The binder covered a mixed surface on a phage envelope protein from bacteria, made up of helical residues, the side chains of several strands, and the loops beside them, including the end of the chain. It was a minibinder of 73 residues, with four helices.

Target sequence: MFTIAQIKEAHNKVKSGADFPKYIQDLINLGVIGYDTFVTDGHVEYFGSNNYRTTAKETYDTLAVATSANKERFIELLVMHQEGQTDYLTFCQQAAQCGIAQWTVNIIDKTCTYYDCNQNSILIEKIPL

Starting binder sequence: MSPSRRFAEAMRRIREALRAGREPSEALKEEAIRALIKMPFEDVIHMMPRSTAEDPGVREAFLEIMRAAERRQ

Computed backbone of the complex, before any changes:
Amino acid sequence: MFTIAQIKEAHNKVKSGADFPKYIQDLINLGVIGYDTFVTDGHVEYFGSNNYRTTAKETYDTLAVATSANKERFIELLVMHQEGQTDYLTFCQQAAQCGIAQWTVNIIDKTCTYYDCNQNSILIEKIPL
Amino acid sequence: MSPSRRFAEAMRRIREALRAGREPSEALKEEAIRALIKMPFEDVIHMMPRSTAEDPGVREAFLEIMRAAERRQ
Repeated sequence: MFTIAQIKEAHNKVKSGADFPKYIQDLINLGVIGYDTFVTDGHVEYFGSNNYRTTAKETYDTLAVATSANKERFIELLVMHQEGQTDYLTFCQQAAQCGIAQWTVNIIDKTCTYYDCNQNSILIEKIPL
Repeated sequence: MSPSRRFAEAMRRIREALRAGREPSEALKEEAIRALIKMPFEDVIHMMPRSTAEDPGVREAFLEIMRAAERRQ
């Protein structure tokens, strides 16, 4: 079973984007199946087998998440972010405005799923892991 | 231009070459590697383009670049 201290240790080894494969392998070796990022404050829940979860604390001041999702606009903003046009906090602010409440990365399935405030799946992307 | 934008642009050009049936140049692959080495980690987690994951050839090129960057660091 992994702890938040073990996850922080894996993060501490990271110096750049070039460390991403090692970071993912470290999470796998810890038994992490995936993680949920919550747009309202940036906290992350890491999850593993048997419904095990541990939580990293919030990373920014509370954002208001719109109650209705705007999928088309969100996809436009997601593409801009993926092209490097916005930083992480700006993307989170835009996601909140488009009604995205969380996203889930599943390392095993290699997917990122974006959800609204009611846990409806808005967009599922495969990720290149 | 930020390292993240530079990486994204290099990968876009790599994708365009592969889609046209051409081998991406070594210079373009090198630019992607150098950009990734300078890219903040938090940008990588959230900047994995859908088009990269959905095309097996592009996905393999992306993974090869990540492995090359890791070896150089």

Every structure and outcome here was computed rather than measured, with the effect of each edit inferred from how a prediction rated the interface. Each step altered the working design, the best binder found up to that point, and was judged against it.

The first step put methionine in place of Arg59, in the binder's fourth helix, and predicted affinity was essentially unchanged. Arginine had hydrogen-bonded to the backbone of the target's Leu129, but had also held its positive charge near the target's Lys110. Methionine gave up both while still resting on Pro128, so the lost bond and the relieved repulsion may have cancelled. The edit was not kept.

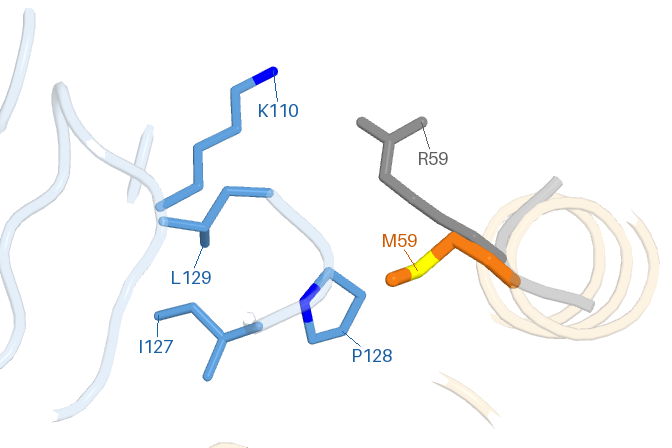
Methionine (orange) in place of Arg59 (gray), with the target's Lys110, Pro128 and Leu129 in blue. Here and below, any dashes link polar atoms that lie close in one sampled model; the description keeps to bonds found in a majority of the models.

Methionine in place of Leu63, in the same helix, had a neutral predicted effect. The longer side chain lay against the target's Pro128, which leucine had only grazed, but a backbone hydrogen bond between the binder's Leu36 and the target's Ala18 disappeared. Leucine stayed.

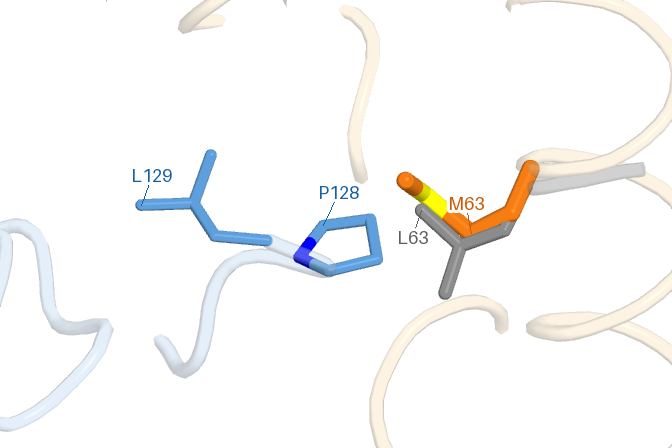
Methionine in place of Leu63, with the target's Pro128 and Leu129.

Arginine in place of Ala8, together with tyrosine in place of Leu36, was strongly disfavored by the calculation. Ala8, in the first helix, had sat against the target's Glu83, and Leu36, in the second, against Gly17 and Ala18. Either larger residue might have crowded a close approach, but the complex could not be modelled reliably, so the cause remained open. Both were discarded.

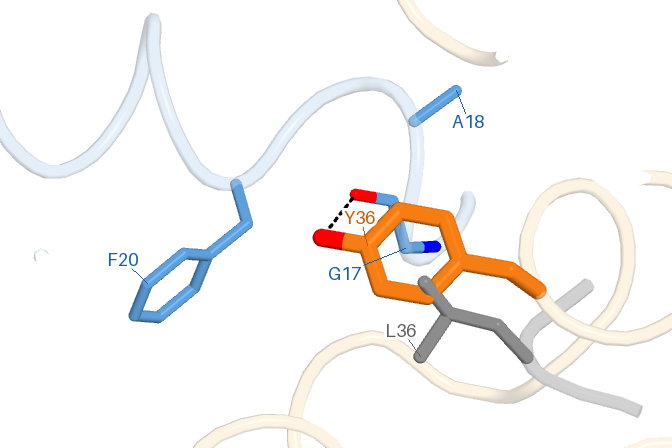
Tyrosine in place of Leu36, with the target's Gly17, Ala18 and Phe20.

With alanine in place of Val44 and leucine in place of Arg59, the binder performed about as well as before in silico. Alanine, in the third helix, still reached the target's Gly17 but no longer Phe20. Leucine kept the contact with the target's Pro128, again suggesting that arginine's charge was dispensable. A new salt bridge from the binder's Arg50 to the target's Glu125 may have offset the losses. The working design stood.

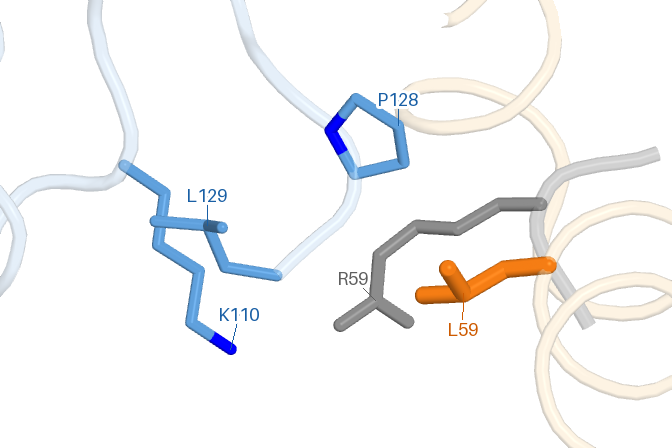
Leucine in place of Arg59, with the target's Lys110, Pro128 and Leu129.

The next step combined glutamine in place of Ala8 with threonine in place of Ile37, and predicted affinity was lower. Ile37, in the second helix, had bonded to the target's Ser16 through its backbone, which threonine could in principle also do. Enlarging Ala8 beside the target's Glu83 was again a suspect, but no trustworthy binding mode emerged to separate the edits. Neither was retained.

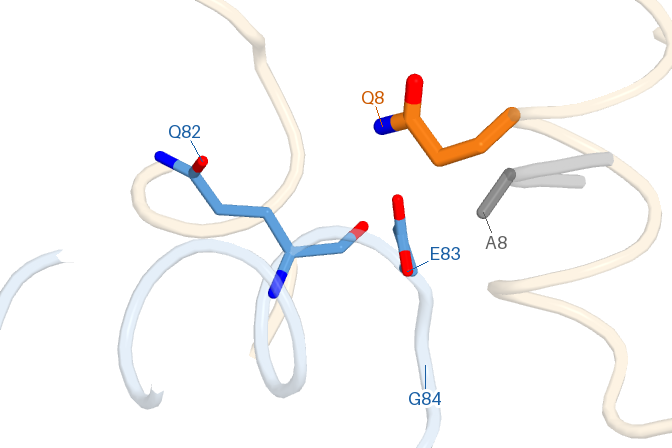
Glutamine in place of Ala8, with the target's Gln82, Glu83 and Gly84.

Serine in place of Ala53 and aspartate in place of Glu70 left the prediction about level. In the third helix, serine failed to maintain alanine's contact with the target's Lys126 and Ile127. In the fourth, aspartate formed a salt bridge with the target's Lys22, which glutamate had merely approached. The exchange brought no net benefit and was dropped.

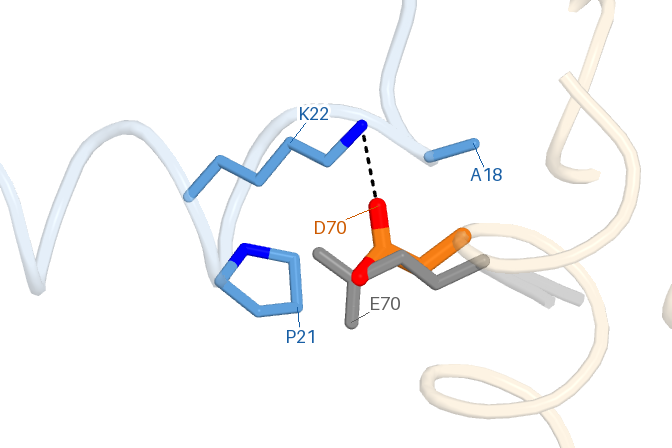
Aspartate in place of Glu70, with the target's Ala18, Pro21 and Lys22.

Histidine in place of Ser2, paired with methionine in place of Arg50, underperformed in silico. At the binder's opening loop, a faint contact with the target's Gly84 faded. In the third helix, methionine leaned on the target's Glu125, but lacked the charge to complement it as arginine could. That may have contributed, as may the loss of the backbone bond from binder Leu36 to target Ala18. The pair was rejected.

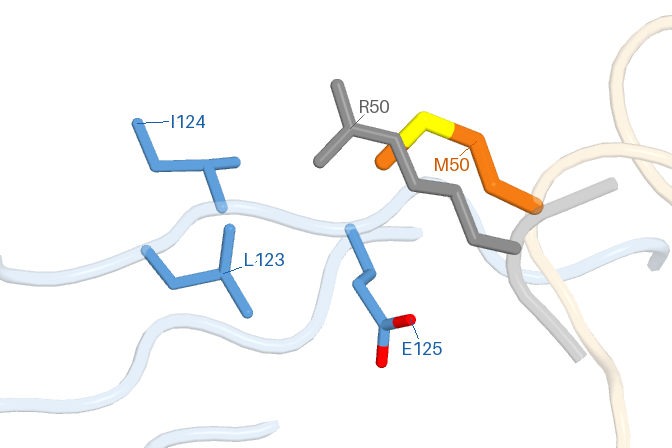
Methionine in place of Arg50, with the target's Leu123, Ile124 and Glu125.

Leucine in place of Pro49 gave a much higher predicted affinity. The contacts hardly explained it: proline had brushed the target's Gln82, and leucine only brushed Gln82 and Lys126. Position 49 lay within the third helix, however, and proline lacks the amide hydrogen needed for a regular helical bond. Removing it plausibly let this helix seat its other side chains better. The Leu49 variant became the working design.

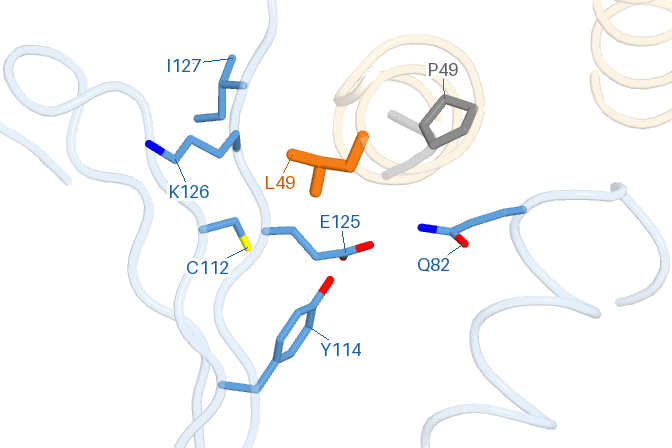
Leucine in place of Pro49, with the target's Gln82, Glu125, Lys126 and Ile127.

For glutamine in place of His46, also in the third helix, the predicted effect was strongly negative. In the new working design, histidine lay among the target's Leu78, His81, Phe91, Trp103 and Tyr114, a largely aromatic pocket. Glutamine hydrogen-bonded to Gln82 and Tyr114 but withdrew from Leu78, Phe91 and Trp103. Polar bonds apparently could not replace a ring filling that space, and histidine was retained.

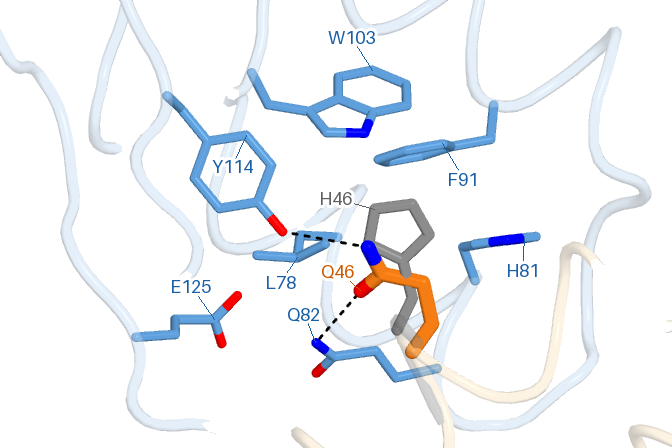
Glutamine in place of His46, with the target's Leu78, Gln82, Phe91, Trp103 and Tyr114.

Serine in place of Phe41 fell far below the working design in silico. From the start of the third helix, phenylalanine had spread across the target's Val14, Ser16, Phe20 and Tyr23, whereas serine reached only Val14. The binder's Glu42, Ile45 and His46 lost contacts too, suggesting that the large nonpolar ring helped anchor the helix. The edit was set aside.

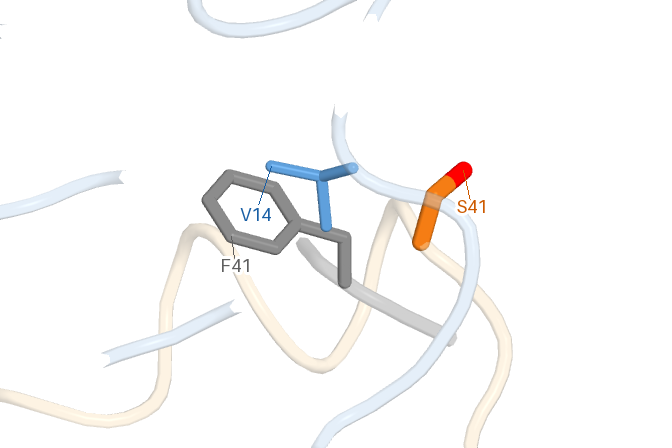
Serine in place of Phe41, with the target's Val14 and the old binder laid onto the new pose.

Phenylalanine in place of Ile45, with glycine in place of Met48, sharply lowered predicted affinity. These third-helix residues had together covered the target's Phe20, Val105, Ile127 and Pro128. Phenylalanine held only Phe20, glycine had no side chain to offer, and the binder's His46 lost part of its pocket. Reduced hydrophobic packing was the likely cause, though the loss could not be divided between the edits. Both were abandoned.

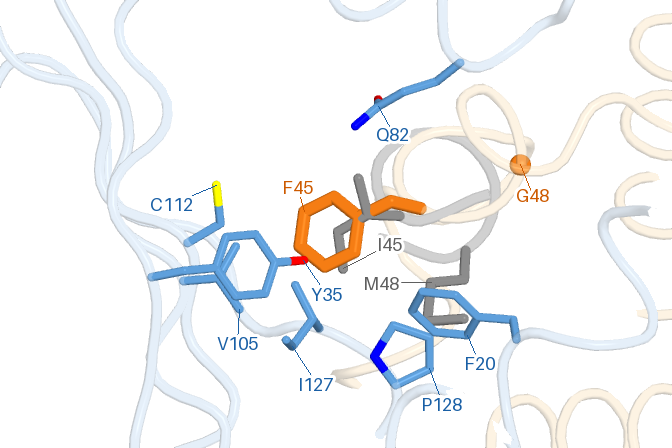
Phenylalanine in place of Ile45 and glycine in place of Met48, with the target's Phe20, Val105, Ile127 and Pro128.

The calculation heavily disfavored histidine in place of Phe41 combined with tyrosine in place of Ala53. Histidine offered a smaller, more polar ring to the target's Val14, Phe20 and Tyr23, while tyrosine added bulk where alanine had met the target's Lys126. Either could have hurt, but the modelled arrangement was too uncertain to tell. The working design was unchanged.

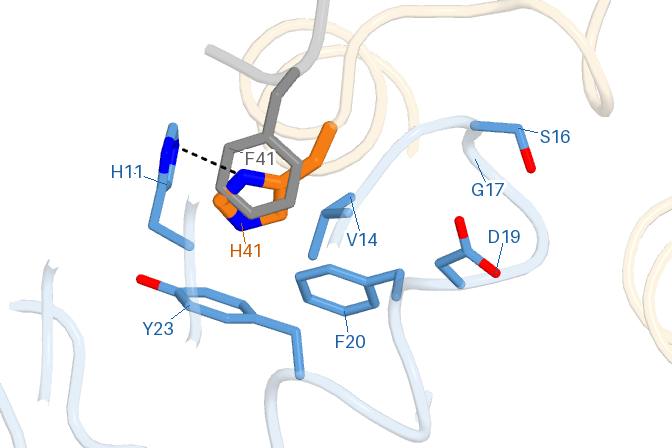
Histidine in place of Phe41, with the target's Val14, Phe20 and Tyr23.

With isoleucine in place of His46, predicted affinity was lower. Isoleucine preserved the packing against the target's His81, Phe91, Trp103 and Tyr114 and the backbone bond to Gln82, but missed Leu78. The penalty was milder than glutamine's, suggesting that nonpolar bulk helped here, yet a branched chain fitted less well than a flat ring. Histidine again stayed.

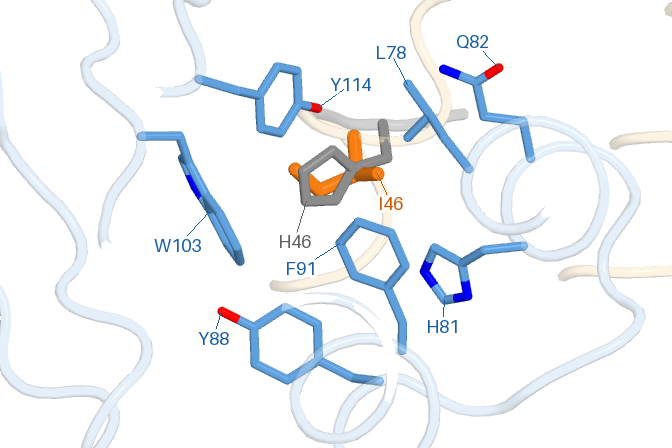
Isoleucine in place of His46, with the target's Leu78, His81, Phe91 and Trp103.

Glycine in place of Thr52, late in the third helix, had a positive predicted effect. Threonine had pressed on the target's Pro128, which glycine scarcely met. Elsewhere, the binder's Arg50 gained a salt bridge to the target's Glu83, while Arg59 lost both its bond to target Leu129 and its repulsive approach to Lys110. The contacts gave no clear explanation, although removing the side chain may have let the helix settle. Gly52 was carried forward.

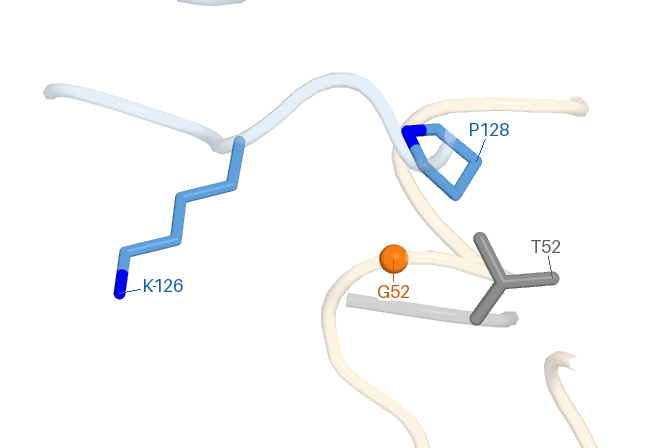
Glycine in place of Thr52, with the target's Lys126 and Pro128.

Phenylalanine in place of His46 and glutamine in place of Glu70 together outperformed the working design in silico. Phenylalanine gave up histidine's hydrogen bonds to the target's Gln82 and Tyr114, but kept Leu78, His81, Phe91 and Trp103 and added Tyr88. The binder's Asp43 also gained a hydrogen bond to the target's His81. Gln70, like glutamate before it, only skimmed the target. A nonpolar ring in an aromatic pocket was the more plausible source of the gain, but neither edit was tested alone. Both entered the working design.

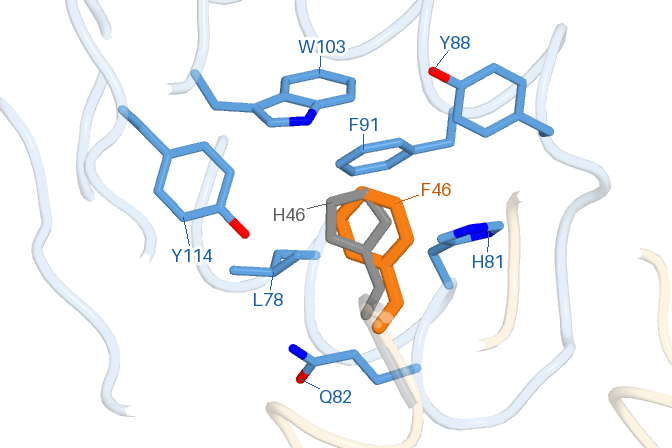
Phenylalanine in place of His46, with the target's Leu78, His81, Tyr88, Phe91 and Trp103.

Proline in place of Ile45 gave a much lower predicted affinity. Isoleucine had spanned the target's Phe20 and Ile127, and proline reached only Phe20. Besides shortening that hydrophobic bridge, it probably strained the third helix. It was not adopted.

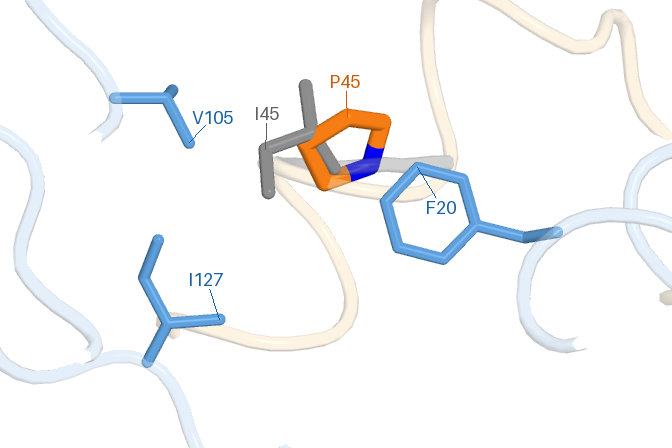
Proline in place of Ile45, with the target's Phe20, Val105 and Ile127.

Alanine in place of Leu36 was disfavored by the calculation. Leucine had covered the target's Gly17 and Ala18, whereas alanine made only glancing contact. Backbone hydrogen bonds appeared from the binder's Ile37 and Met39 to the target's Ser16 and Gly17, but apparently did not repay the lost packing. Leucine remained.

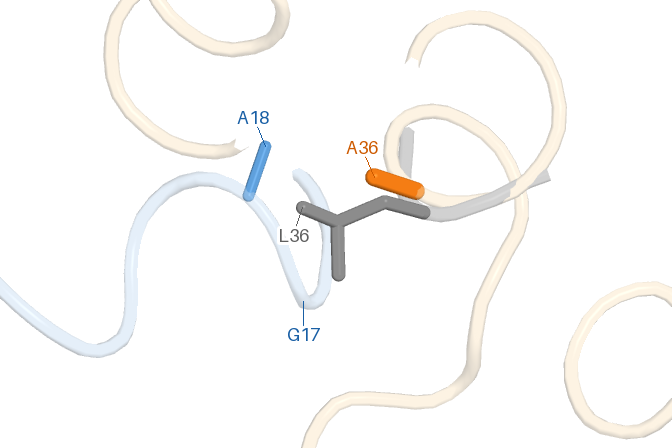
Alanine in place of Leu36, with the target's Gly17 and Ala18.

Proline in place of Ile45, this time with tyrosine in place of Arg59, had a large negative predicted effect. Tyrosine lay on the target's Pro128 and hydrogen-bonded to its backbone, but proline again missed the target's Ile127, and the binder's Met48 slipped off Leu129. Proline alone had already caused a large drop, so tyrosine's own effect was unclear. Neither edit was kept.

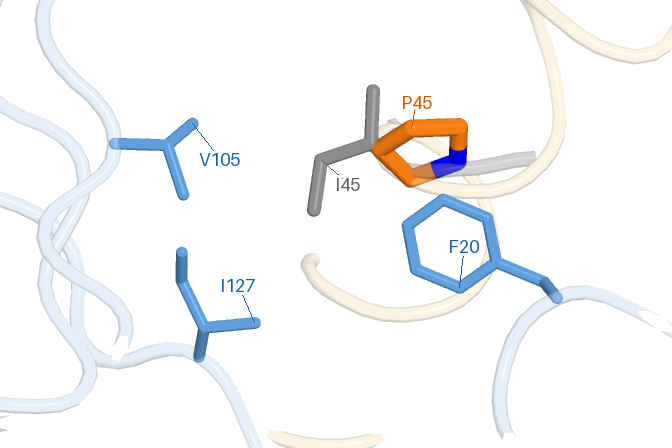
Proline in place of Ile45, with the target's Phe20, Val105 and Ile127.

The best design overall therefore carried Phe46, Leu49, Gly52 and Gln70. Its predicted affinity was much higher than that of the starting binder, and its interface was modelled with confidence. In this complex, Leu49 had come to lie against the target's Cys112, Glu125 and Ile127.

Final binder sequence: MSPSRRFAEAMRRIREALRAGREPSEALKEEAIRALIKMPFEDVIFMMLRSGAEDPGVREAFLEIMRAAQRRQ

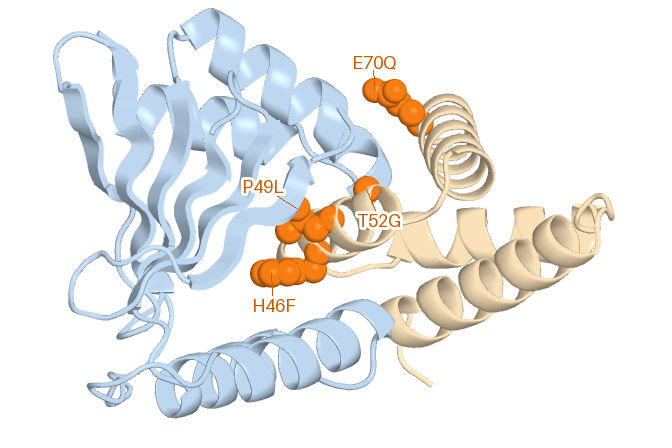
The whole final complex, with the target pale blue, the binder pale orange and the side chains that differ from the start as orange spheres.

For this target, the predictions favored an interface carried by nonpolar side chains on the binder's third helix. Position 41 called for a large hydrophobic ring against the target's Val14, Phe20 and Tyr23, and position 46 for an aromatic ring in the pocket around Leu78, Phe91 and Trp103. Isoleucine at 45 bridged the target's Phe20 and Ile127, with methionine at 48 beside it, although Met48 was never changed alone. Leucine was preferred at 49, glycine at 52, and leucine at 36 over the target's Gly17 and Ala18. Positions 59, 63 and 70 appeared more tolerant.

The predictions argued against proline at 45 or 49, against shrinking the side chains at 36 or 41, and, less certainly, against enlarging Ala8. They also disfavored trading buried packing for hydrogen bonds, since added polar contacts repeatedly failed to make up for lost hydrophobic fit.